User: The target is a bacterial glutaredoxin.

Target sequence: MELVFVTREGCGLCEKAERALWALGVPYLRRDVDRDPELFARYTFRVPVLLWGEEVLLEGAFGERELVEVAARLGGGTWTR

Starting nanobody sequence: DVQLVESGGGLVQPGGSLRLSCVASGFSVSDYAMGWVRQAPGKGLEWVSEIDPDGDTNYADSVKGRFAISRDNAKNTLYLQMNRLKPEDTAVYYCARGETEPGNSLYAGQGTQVTVSS

Co-folded model of the target and the binder:
């Protein structure tokens, strides 16, 4: 199961969150909310959204700090596989 | 018993203006990300604009500088001011609430038709 990053073009918060994913080397699948009707129906007003399966791990405004905190709560402390 | 009722659509010439309204009931508009999506004839839904609970606004590139979203919390009402309308703005416009329960689709009203035509 991979992390899914739901995003939209031209979204400043989305760019910040993706930069943080990159900085921490987090592997993820990128999905455009505007090109998937199911994602649009659920997430169009919530991007950016970081999903693990059906669970929303983070949404809205998040960066490196929030990503590190989520990794710690999941018992790993790192995002690498 | 969440309900969203859109109004204010109509027929206008290119370059004209319209103001859409959306009266909400069953929840407070200030507690949710609220916004507008539109559907042109034979097309899918397109995100247009949203306003977050903190009051931050966001717009699709195609409408930036022409459209302005706002809300009136006392009236529990959301607005979309549409200026310098173009034929490509022709669509049914839906008011929508961003937060939904798991497994539920985006909640929107029945929509209001905007037609921009010479």
């Amino acid at each position: 199961m991979e992390l899914v990053f739901v995003t939209r073009e031209g979204c400043g918060l989305c760019e910040k969150a993706e930069r943080a994913l990159w900085a921490l080397g987090v592997p993820y699948l990128r999905r455009d909310v505007d090109r998937d009707p199911e994602l649009f129906a659920r997430y169009t007003f919530r991007v950016p959204v970081l999903l693990w399966g059906e669970e929303v791990l983070l949404e809205g405004a998040f960066g490196e700090r929030e990503l590190v905190e989520v990794a710690a709560r999941l018992g790993g402390g790192t995002w690498t596989r | 018993d969440v309900q969203l009722v859109e109004s204010g659509g109509g027929l206008v010439q290119p370059g004209g203006s319209l103001r859409l309204s959306c009266v909400a009931s069953g929840f407070s508009v200030s507690d949710y990300a609220m916004g507008w999506v539109r559907q042109a004839p034979g097309k899918g839904l397109e995100w247009v604009s949203e306003i977050d609970p903190d009051g931050d606004t966001n717009y699709a590139d195609s409408v930036k500088g022409r459209f302005a979203i706002s809300r009136d919390n006392a009236k529990n009402t959301l607005y979309l001011q549409m200026n310098r309308l173009k034929p490509e703005d022709t669509a049914v416009y839906y008011c929508a609430r961003g937060e939904t329960e798991p497994g539920n689709s985006l909640y929107a009203g029945q929509g209001t038709q905007v037609t921009v035509s010479s």

All structures and outcomes here come from computation, not from experiment.

Is S28T, numbering sequentially along the binder, a gain-of-affinity swap?

Reply: No, predicted affinity is about unchanged. The starting design has no reliable placement on the target, and the mutant's Thr28 makes no consistent contact. The start remains the baseline.

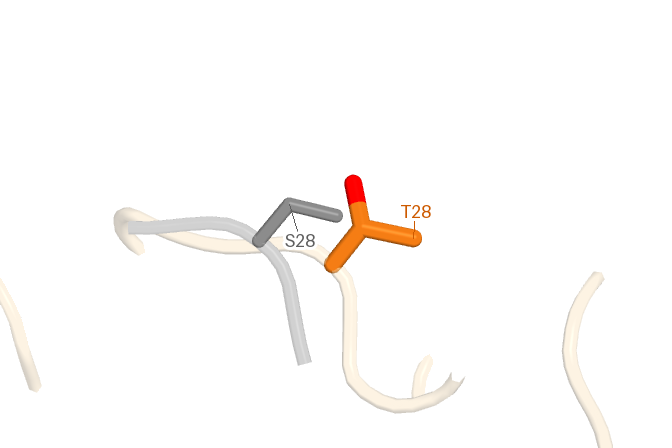
S28T, with the old side chain gray and the new one orange; target residues, blue in close-ups, are too distant to appear. Throughout, dashed lines are the polar contacts of just the one model drawn; only those that persist from model to model count as bonds in the text.

User: With A33V and S105R, would the binder hold the target more firmly?

Reply: Yes, more firmly in the model. A defined complex appears, with binder Val33 against target Phe45. Binder Arg105 forms a salt bridge with target Glu38 and rests on Ala41, though it also approaches the target's like-charged Arg42. Valine offers an aromatic ring more nonpolar surface than alanine does, but neither swap can be credited separately. Both enter the baseline.

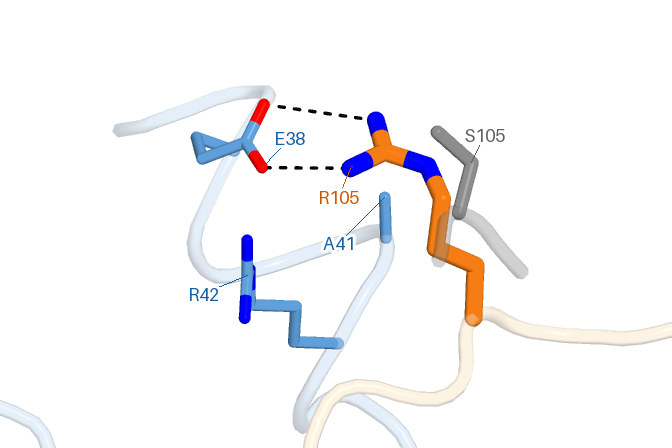
S105R with target Glu38, Ala41 and Arg42.

User: Choose one label for G98M: beneficial, detrimental or neutral.

Reply: Detrimental, by a large predicted margin. Binder Gly98 just grazes target Phe45, and with methionine there is no dependable binding arrangement. Glycine's lack of a side chain probably leaves room for the ring, which methionine would crowd. Gly98 stays.

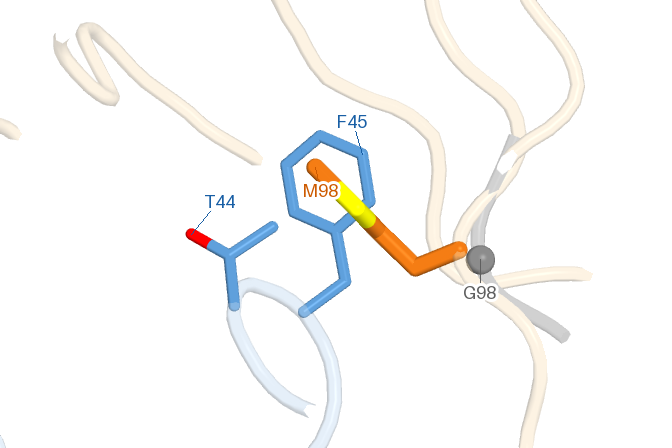
G98M overlaid on the earlier pose, with target Thr44 and Phe45.

User: In the model, does E50A tighten or loosen the complex?

Reply: It loosens the modelled complex. Binder Glu50 lies against target Phe45, whereas the alanine mutant cannot be placed with confidence. Although charged at its tip, glutamate has a nonpolar stem that can meet a ring, and alanine may be too short to replace it. Glu50 is kept.

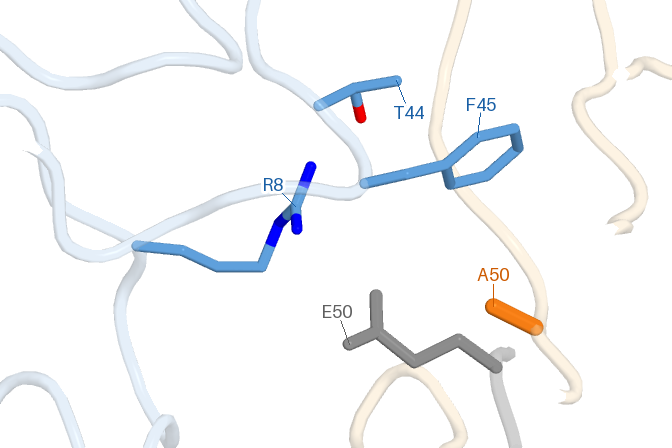
E50A with target Arg8, Thr44 and Phe45.

User: Claim: the L106R mutant binds better than the baseline. Agree or disagree?

Reply: Disagree; it is predicted to bind far worse. Binder Leu106 makes a backbone-to-backbone hydrogen bond with target Ala41 and nestles against Thr44 and Phe45. Arginine leaves no clear binding mode, plausibly because its charge is costly to bury on this largely nonpolar surface. The baseline stands.

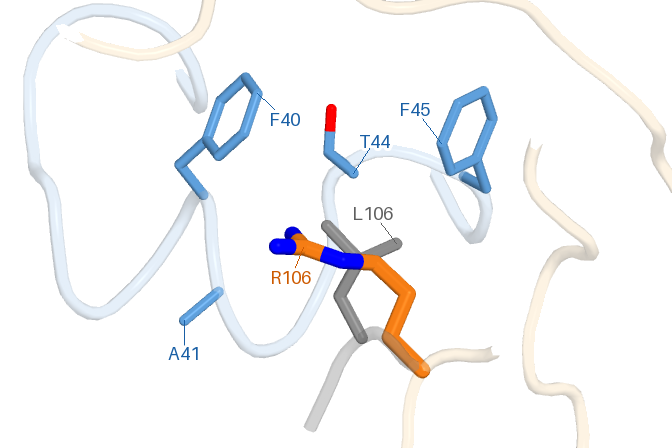
L106R with target Phe40, Ala41, Thr44 and Phe45.

User: Do E50V and G98Y together bring a gain in affinity?

Reply: No, predicted affinity drops sharply. Binder Glu50 and Gly98 both border target Phe45, and the mutant has no settled position. Tyrosine may crowd the ring while valine alters its support, though the two effects cannot be separated. Neither swap is kept.

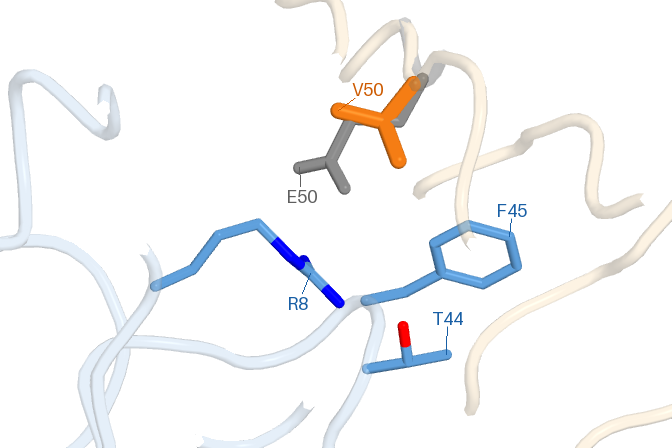
E50V overlaid on the earlier pose, with target Arg8, Thr44 and Phe45.

User: Would E50T, G98W and R105N give a firmer hold?

Reply: No, the expected hold is much weaker, and the baseline stays. No trustworthy complex emerges. Binder positions 50 and 98 again change the surroundings of target Phe45, and neutral asparagine cannot reproduce the salt bridge from binder Arg105 to target Glu38. Tryptophan's bulk is a reasonable suspect, but any of the three could contribute.

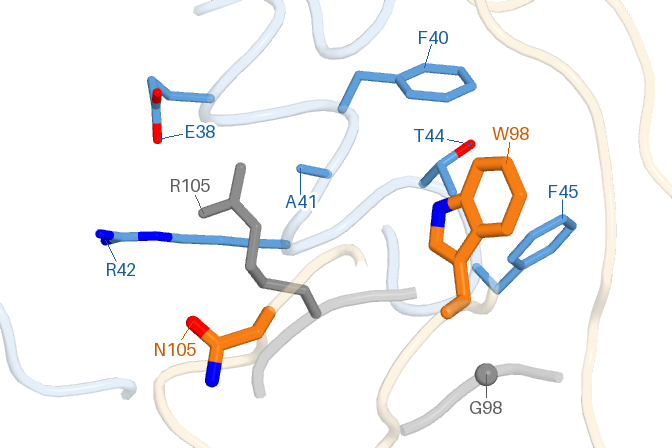
R105N and G98W with target residues including Glu38, Arg42 and Phe45.

User: Is N104A beneficial, detrimental or neutral?

Reply: Beneficial, according to the prediction. Binder Asn104 only brushes target Arg42, while alanine lightly touches both Ala41 and Arg42. Such faint contacts hardly explain the gain; a small side chain may simply suit this binder loop. Ala104 joins the baseline.

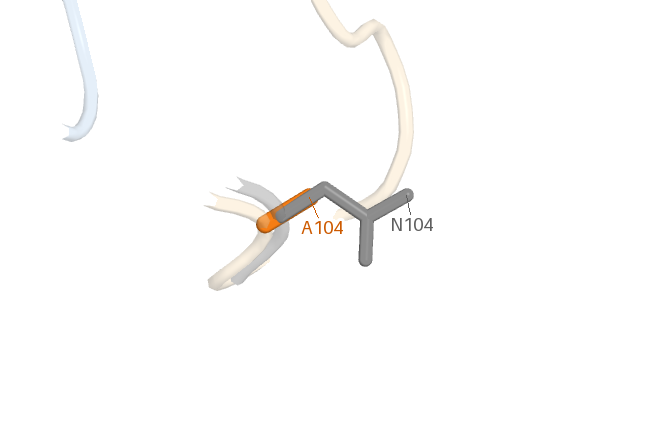
N104A, with no target residue near enough to draw.

User: Does A104R tighten or loosen the modelled complex?

Reply: It loosens it in the model. Binder Arg104 gives up the light touch on target Ala41 and only skims Arg42. Bringing two positive side chains together without a compensating partner may be unfavorable. Ala104 stays.

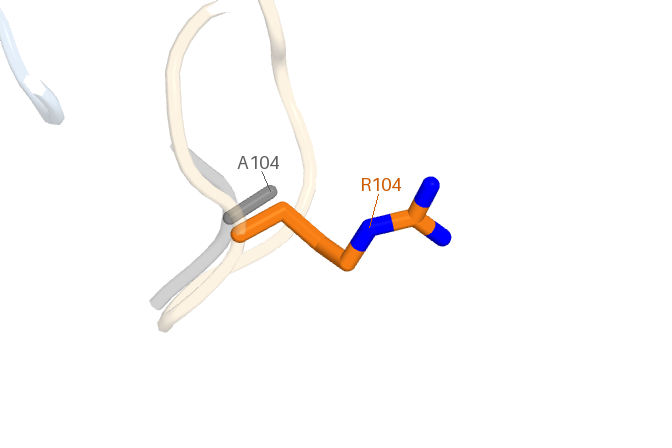
A104R, with no target residue within drawing range.

User: Claim: L106P improves on the baseline. Agree or disagree?

Reply: Disagree; computed binding is far worse. In this baseline, binder Leu106 sits against target Ala41 and Thr44 and shares a backbone hydrogen bond with Ala41. The proline mutant has no convincing fit. Proline lacks an amide hydrogen and restricts the backbone, either of which could upset that pairing. The swap is dropped.

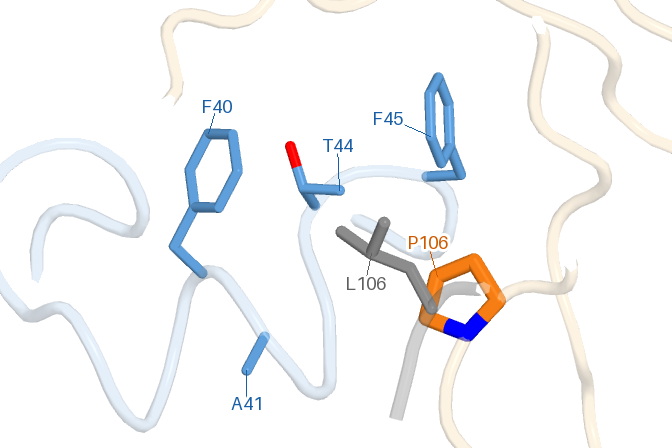
L106P with target Phe40, Ala41, Thr44 and Phe45.

User: Does combining V33I, E99Y and T100R raise affinity?

Reply: No, it greatly reduces predicted affinity. Binder Ile33 meets target Phe45 as valine does. Binder Glu99 and Thr100 each graze target Arg46 in the baseline; now Tyr99 lies against target Arg42 and Arg46 and hydrogen-bonds to the Arg42 backbone, while Arg100 finds no lasting partner. Meanwhile, binder Glu101 loses its backbone hydrogen bond to target Arg46. The loop may shift at a cost that tyrosine's new contacts cannot repay. None of the swaps is retained.

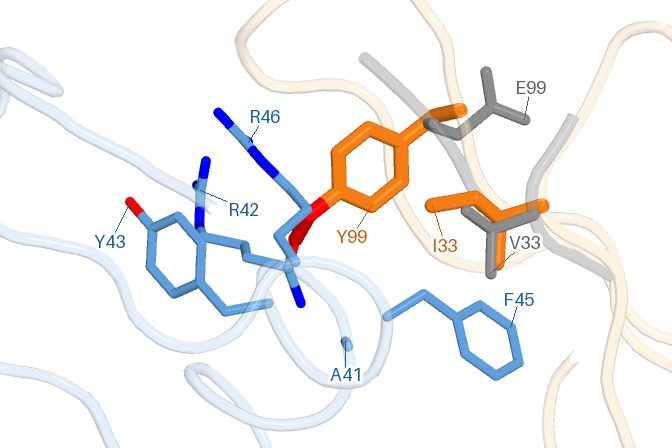
E99Y and V33I with target residues including Arg42, Phe45 and Arg46.

User: With V33G, A104W and R105E, would the grip be firmer?

Reply: No, the predicted grip is far weaker, and the mutant's position becomes uncertain. Glycine removes the side chain that binder Val33 sets against target Phe45, tryptophan adds bulk near target Ala41 and Arg42, and glutamate cannot keep the salt bridge to target Glu38. Their separate costs are unknown, and the baseline is unchanged.

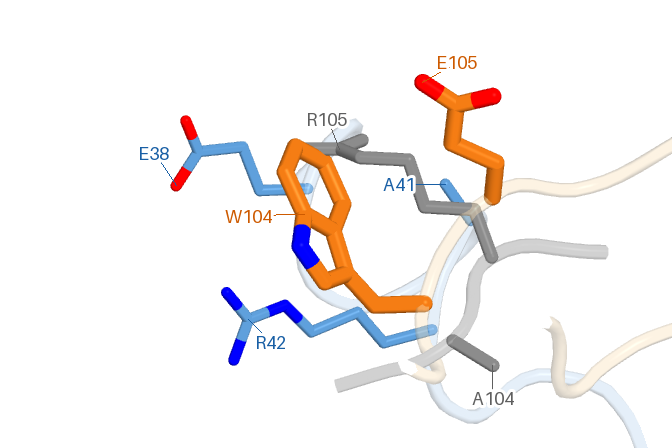
R105E and A104W with target Glu38, Ala41 and Arg42.

User: Which label fits G98K with R105Y: beneficial, detrimental or neutral?

Reply: Strongly detrimental in the model, with no reliable arrangement of the partners. Lysine puts length and charge where binder Gly98 borders target Phe45, and tyrosine removes the charge that pairs with target Glu38. This fits a need for space at position 98 without isolating it. Both swaps are dropped.

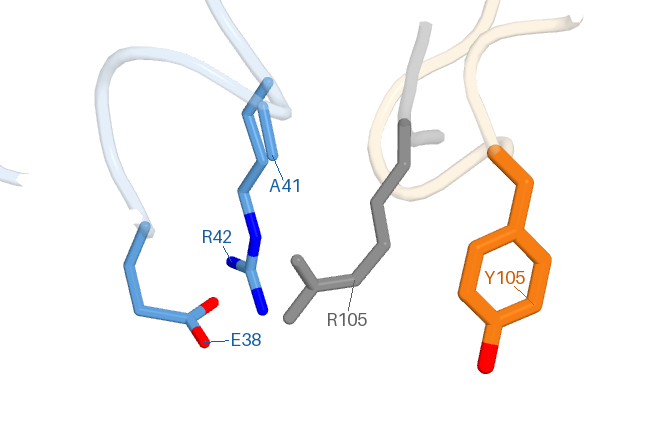
R105Y overlaid on the earlier pose, with target Glu38, Ala41 and Arg42.

User: Do G35A and G103V tighten or loosen the complex?

Reply: They loosen the computed complex greatly. Binder Gly35 lightly touches target Phe45, and binder Gly103 does the same at target Arg42; the mutant has no well-defined placement. Either glycine might supply clearance or a backbone shape that other residues adopt poorly. Both remain in the baseline.

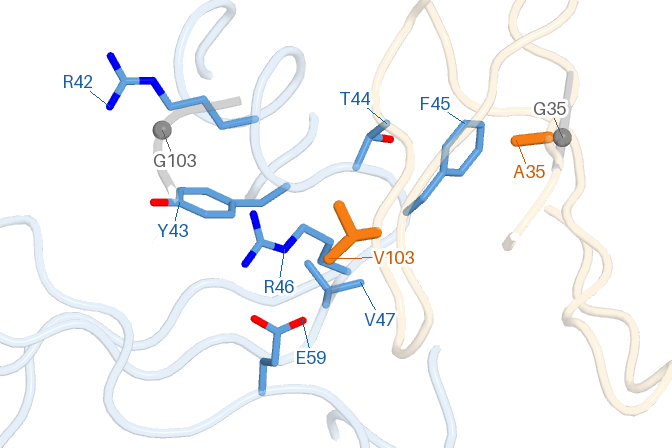
G103V and G35A overlaid on the earlier pose, with target residues including Arg42, Tyr43 and Phe45.

User: Claim: the mutant with G35I, R105Y and L106V is a better binder. Agree or disagree?

Reply: Disagree; it is expected to bind much worse, so the baseline holds. No credible binding mode remains. Isoleucine may crowd target Phe45, tyrosine cannot form the salt bridge to target Glu38, and the shorter, branched valine may fit less well than leucine against target Ala41 and Thr44. The result does not single out a cause.

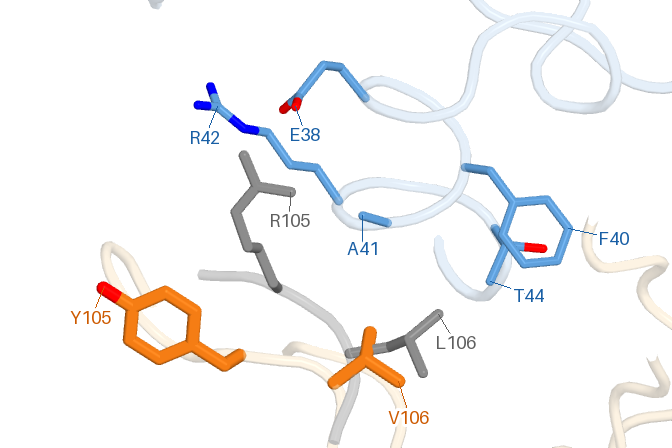
L106V and R105Y overlaid on the earlier pose, with target residues including Glu38, Ala41 and Thr44.

User: Are P53I, R105E and L106M a gain-of-affinity combination?

Reply: Yes, predicted affinity improves. Binder Met106 keeps the backbone hydrogen bond with target Ala41, and its side chain lies against Phe40 and Phe45, where leucine meets Ala41 and Thr44. Flexible, sulfur-containing methionine often suits aromatic rings. Binder Glu105 rests on target Ala41, giving up the salt bridge to Glu38 but also ending the like-charge encounter with Arg42. Binder position 53 has no consistent contact before or after. Better packing and less repulsion are plausible reasons, though no swap is isolated. All three enter the baseline.

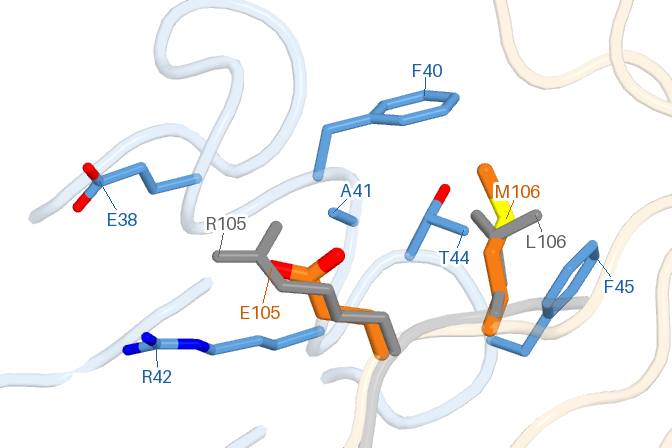
L106M and R105E with target residues including Glu38, Phe40, Ala41, Arg42 and Phe45.

User: Would G103T with A104G make the binder hold on more firmly?

Reply: No, less firmly, the model predicts. Binder position 103 still brushes target Arg42 but no longer Tyr43, and position 104 loses its slight contact with target Ala41. The backbone hydrogen bond from binder Thr100 to target Arg46 also disappears, suggesting that the effect travels along the loop. Neither swap is kept.

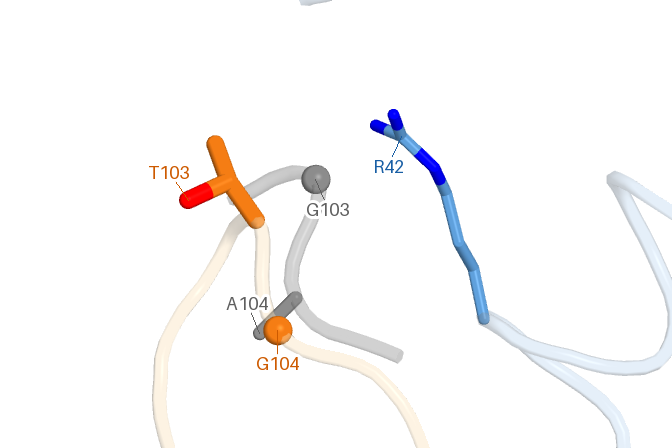
A104G and G103T with target Arg42.

User: Pick a label for E99D with M106N: beneficial, detrimental or neutral.

Reply: Detrimental, with a large predicted loss. Neither new residue keeps a stable contact. Binder position 99 loses its backbone hydrogen bond to target Arg46, and position 106 loses target Phe40, Phe45 and Ala41. Binder Val37 also leaves target Phe40, and binder Thr100 and Glu101 lose their backbone bonds to target Arg46. Short, polar asparagine probably suits the aromatic patch poorly, though aspartate may disturb the loop too. The baseline stands.

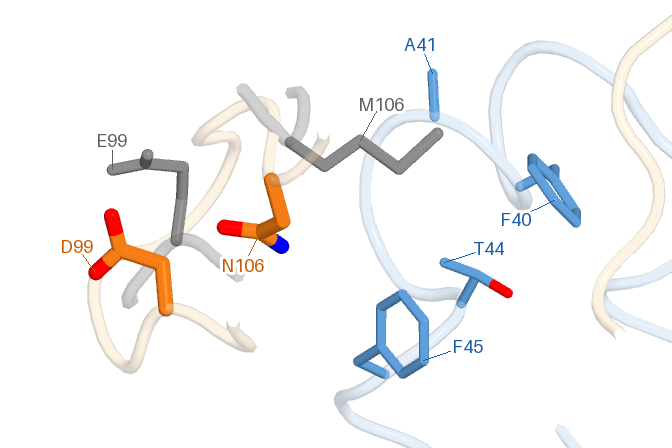
M106N and E99D with target Phe40, Ala41, Thr44 and Phe45.

User: Does A104G alone tighten or loosen the complex?

Reply: It loosens the modelled complex. Binder Gly104 still skims target Arg42 and Arg46 but not Ala41, and the bond from binder Thr100 to target Arg46 is lost again, so that loss does not require G103T. Alanine may steady the loop better than flexible glycine while fitting more easily than asparagine or arginine. Ala104 stays.

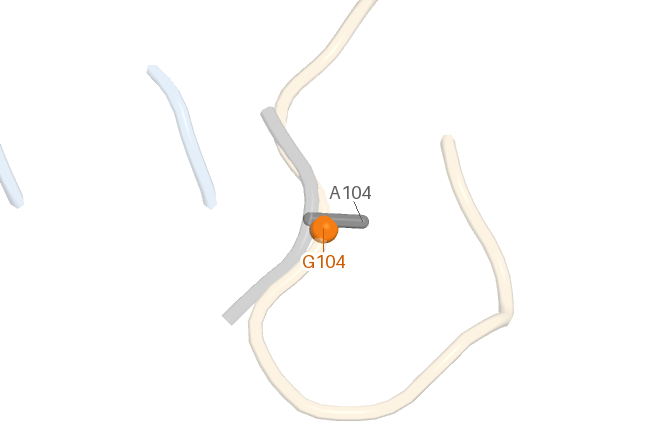
A104G, with no target residue close enough to show.

User: Which design is best overall?

Reply: The one carrying A33V, P53I, N104A, S105E and L106M relative to the start. It is predicted to bind far better than the starting nanobody, with moderate confidence in its interface.

Its sequence: DVQLVESGGGLVQPGGSLRLSCVASGFSVSDYVMGWVRQAPGKGLEWVSEIDIDGDTNYADSVKGRFAISRDNAKNTLYLQMNRLKPEDTAVYYCARGETEPGAEMYAGQGTQVTVSS

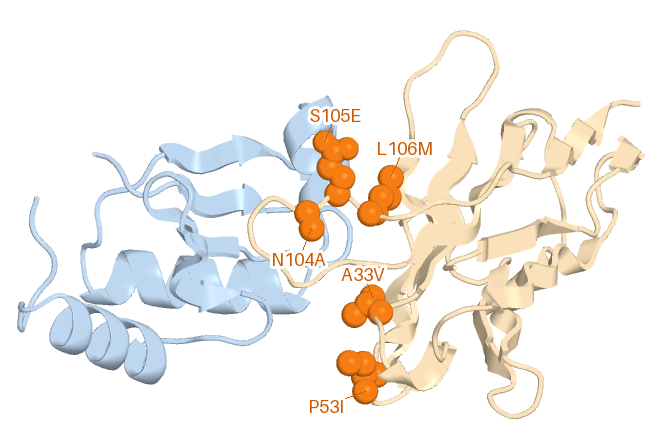
The whole final complex, with the target pale blue, the binder pale orange and side chains that differ from the start as orange spheres.

User: What does this target want from a binder?

Reply: The predictions favor a largely nonpolar cradle for target Phe40 and Phe45. Binder Val37, Trp47 and Met106 meet both rings, Leu45 meets Phe40, and Val33, Glu50 and Ala96 meet Phe45. Backbone hydrogen bonds complete the interface, linking binder Met106 to target Ala41, and binder Glu99, Thr100 and Glu101 to target Arg46.

On the binder, they favor a flexible hydrophobic side chain at 106, alanine at 104, glutamate's reach at 50 and glycine at 98. Combined swaps also suggest keeping valine at 33 and glycine at 35, while a salt bridge from 105 appears dispensable. They argue against bulk at 98, against charged or polar residues or proline at 106, and against loop changes that sacrifice the backbone bonds to target Arg46.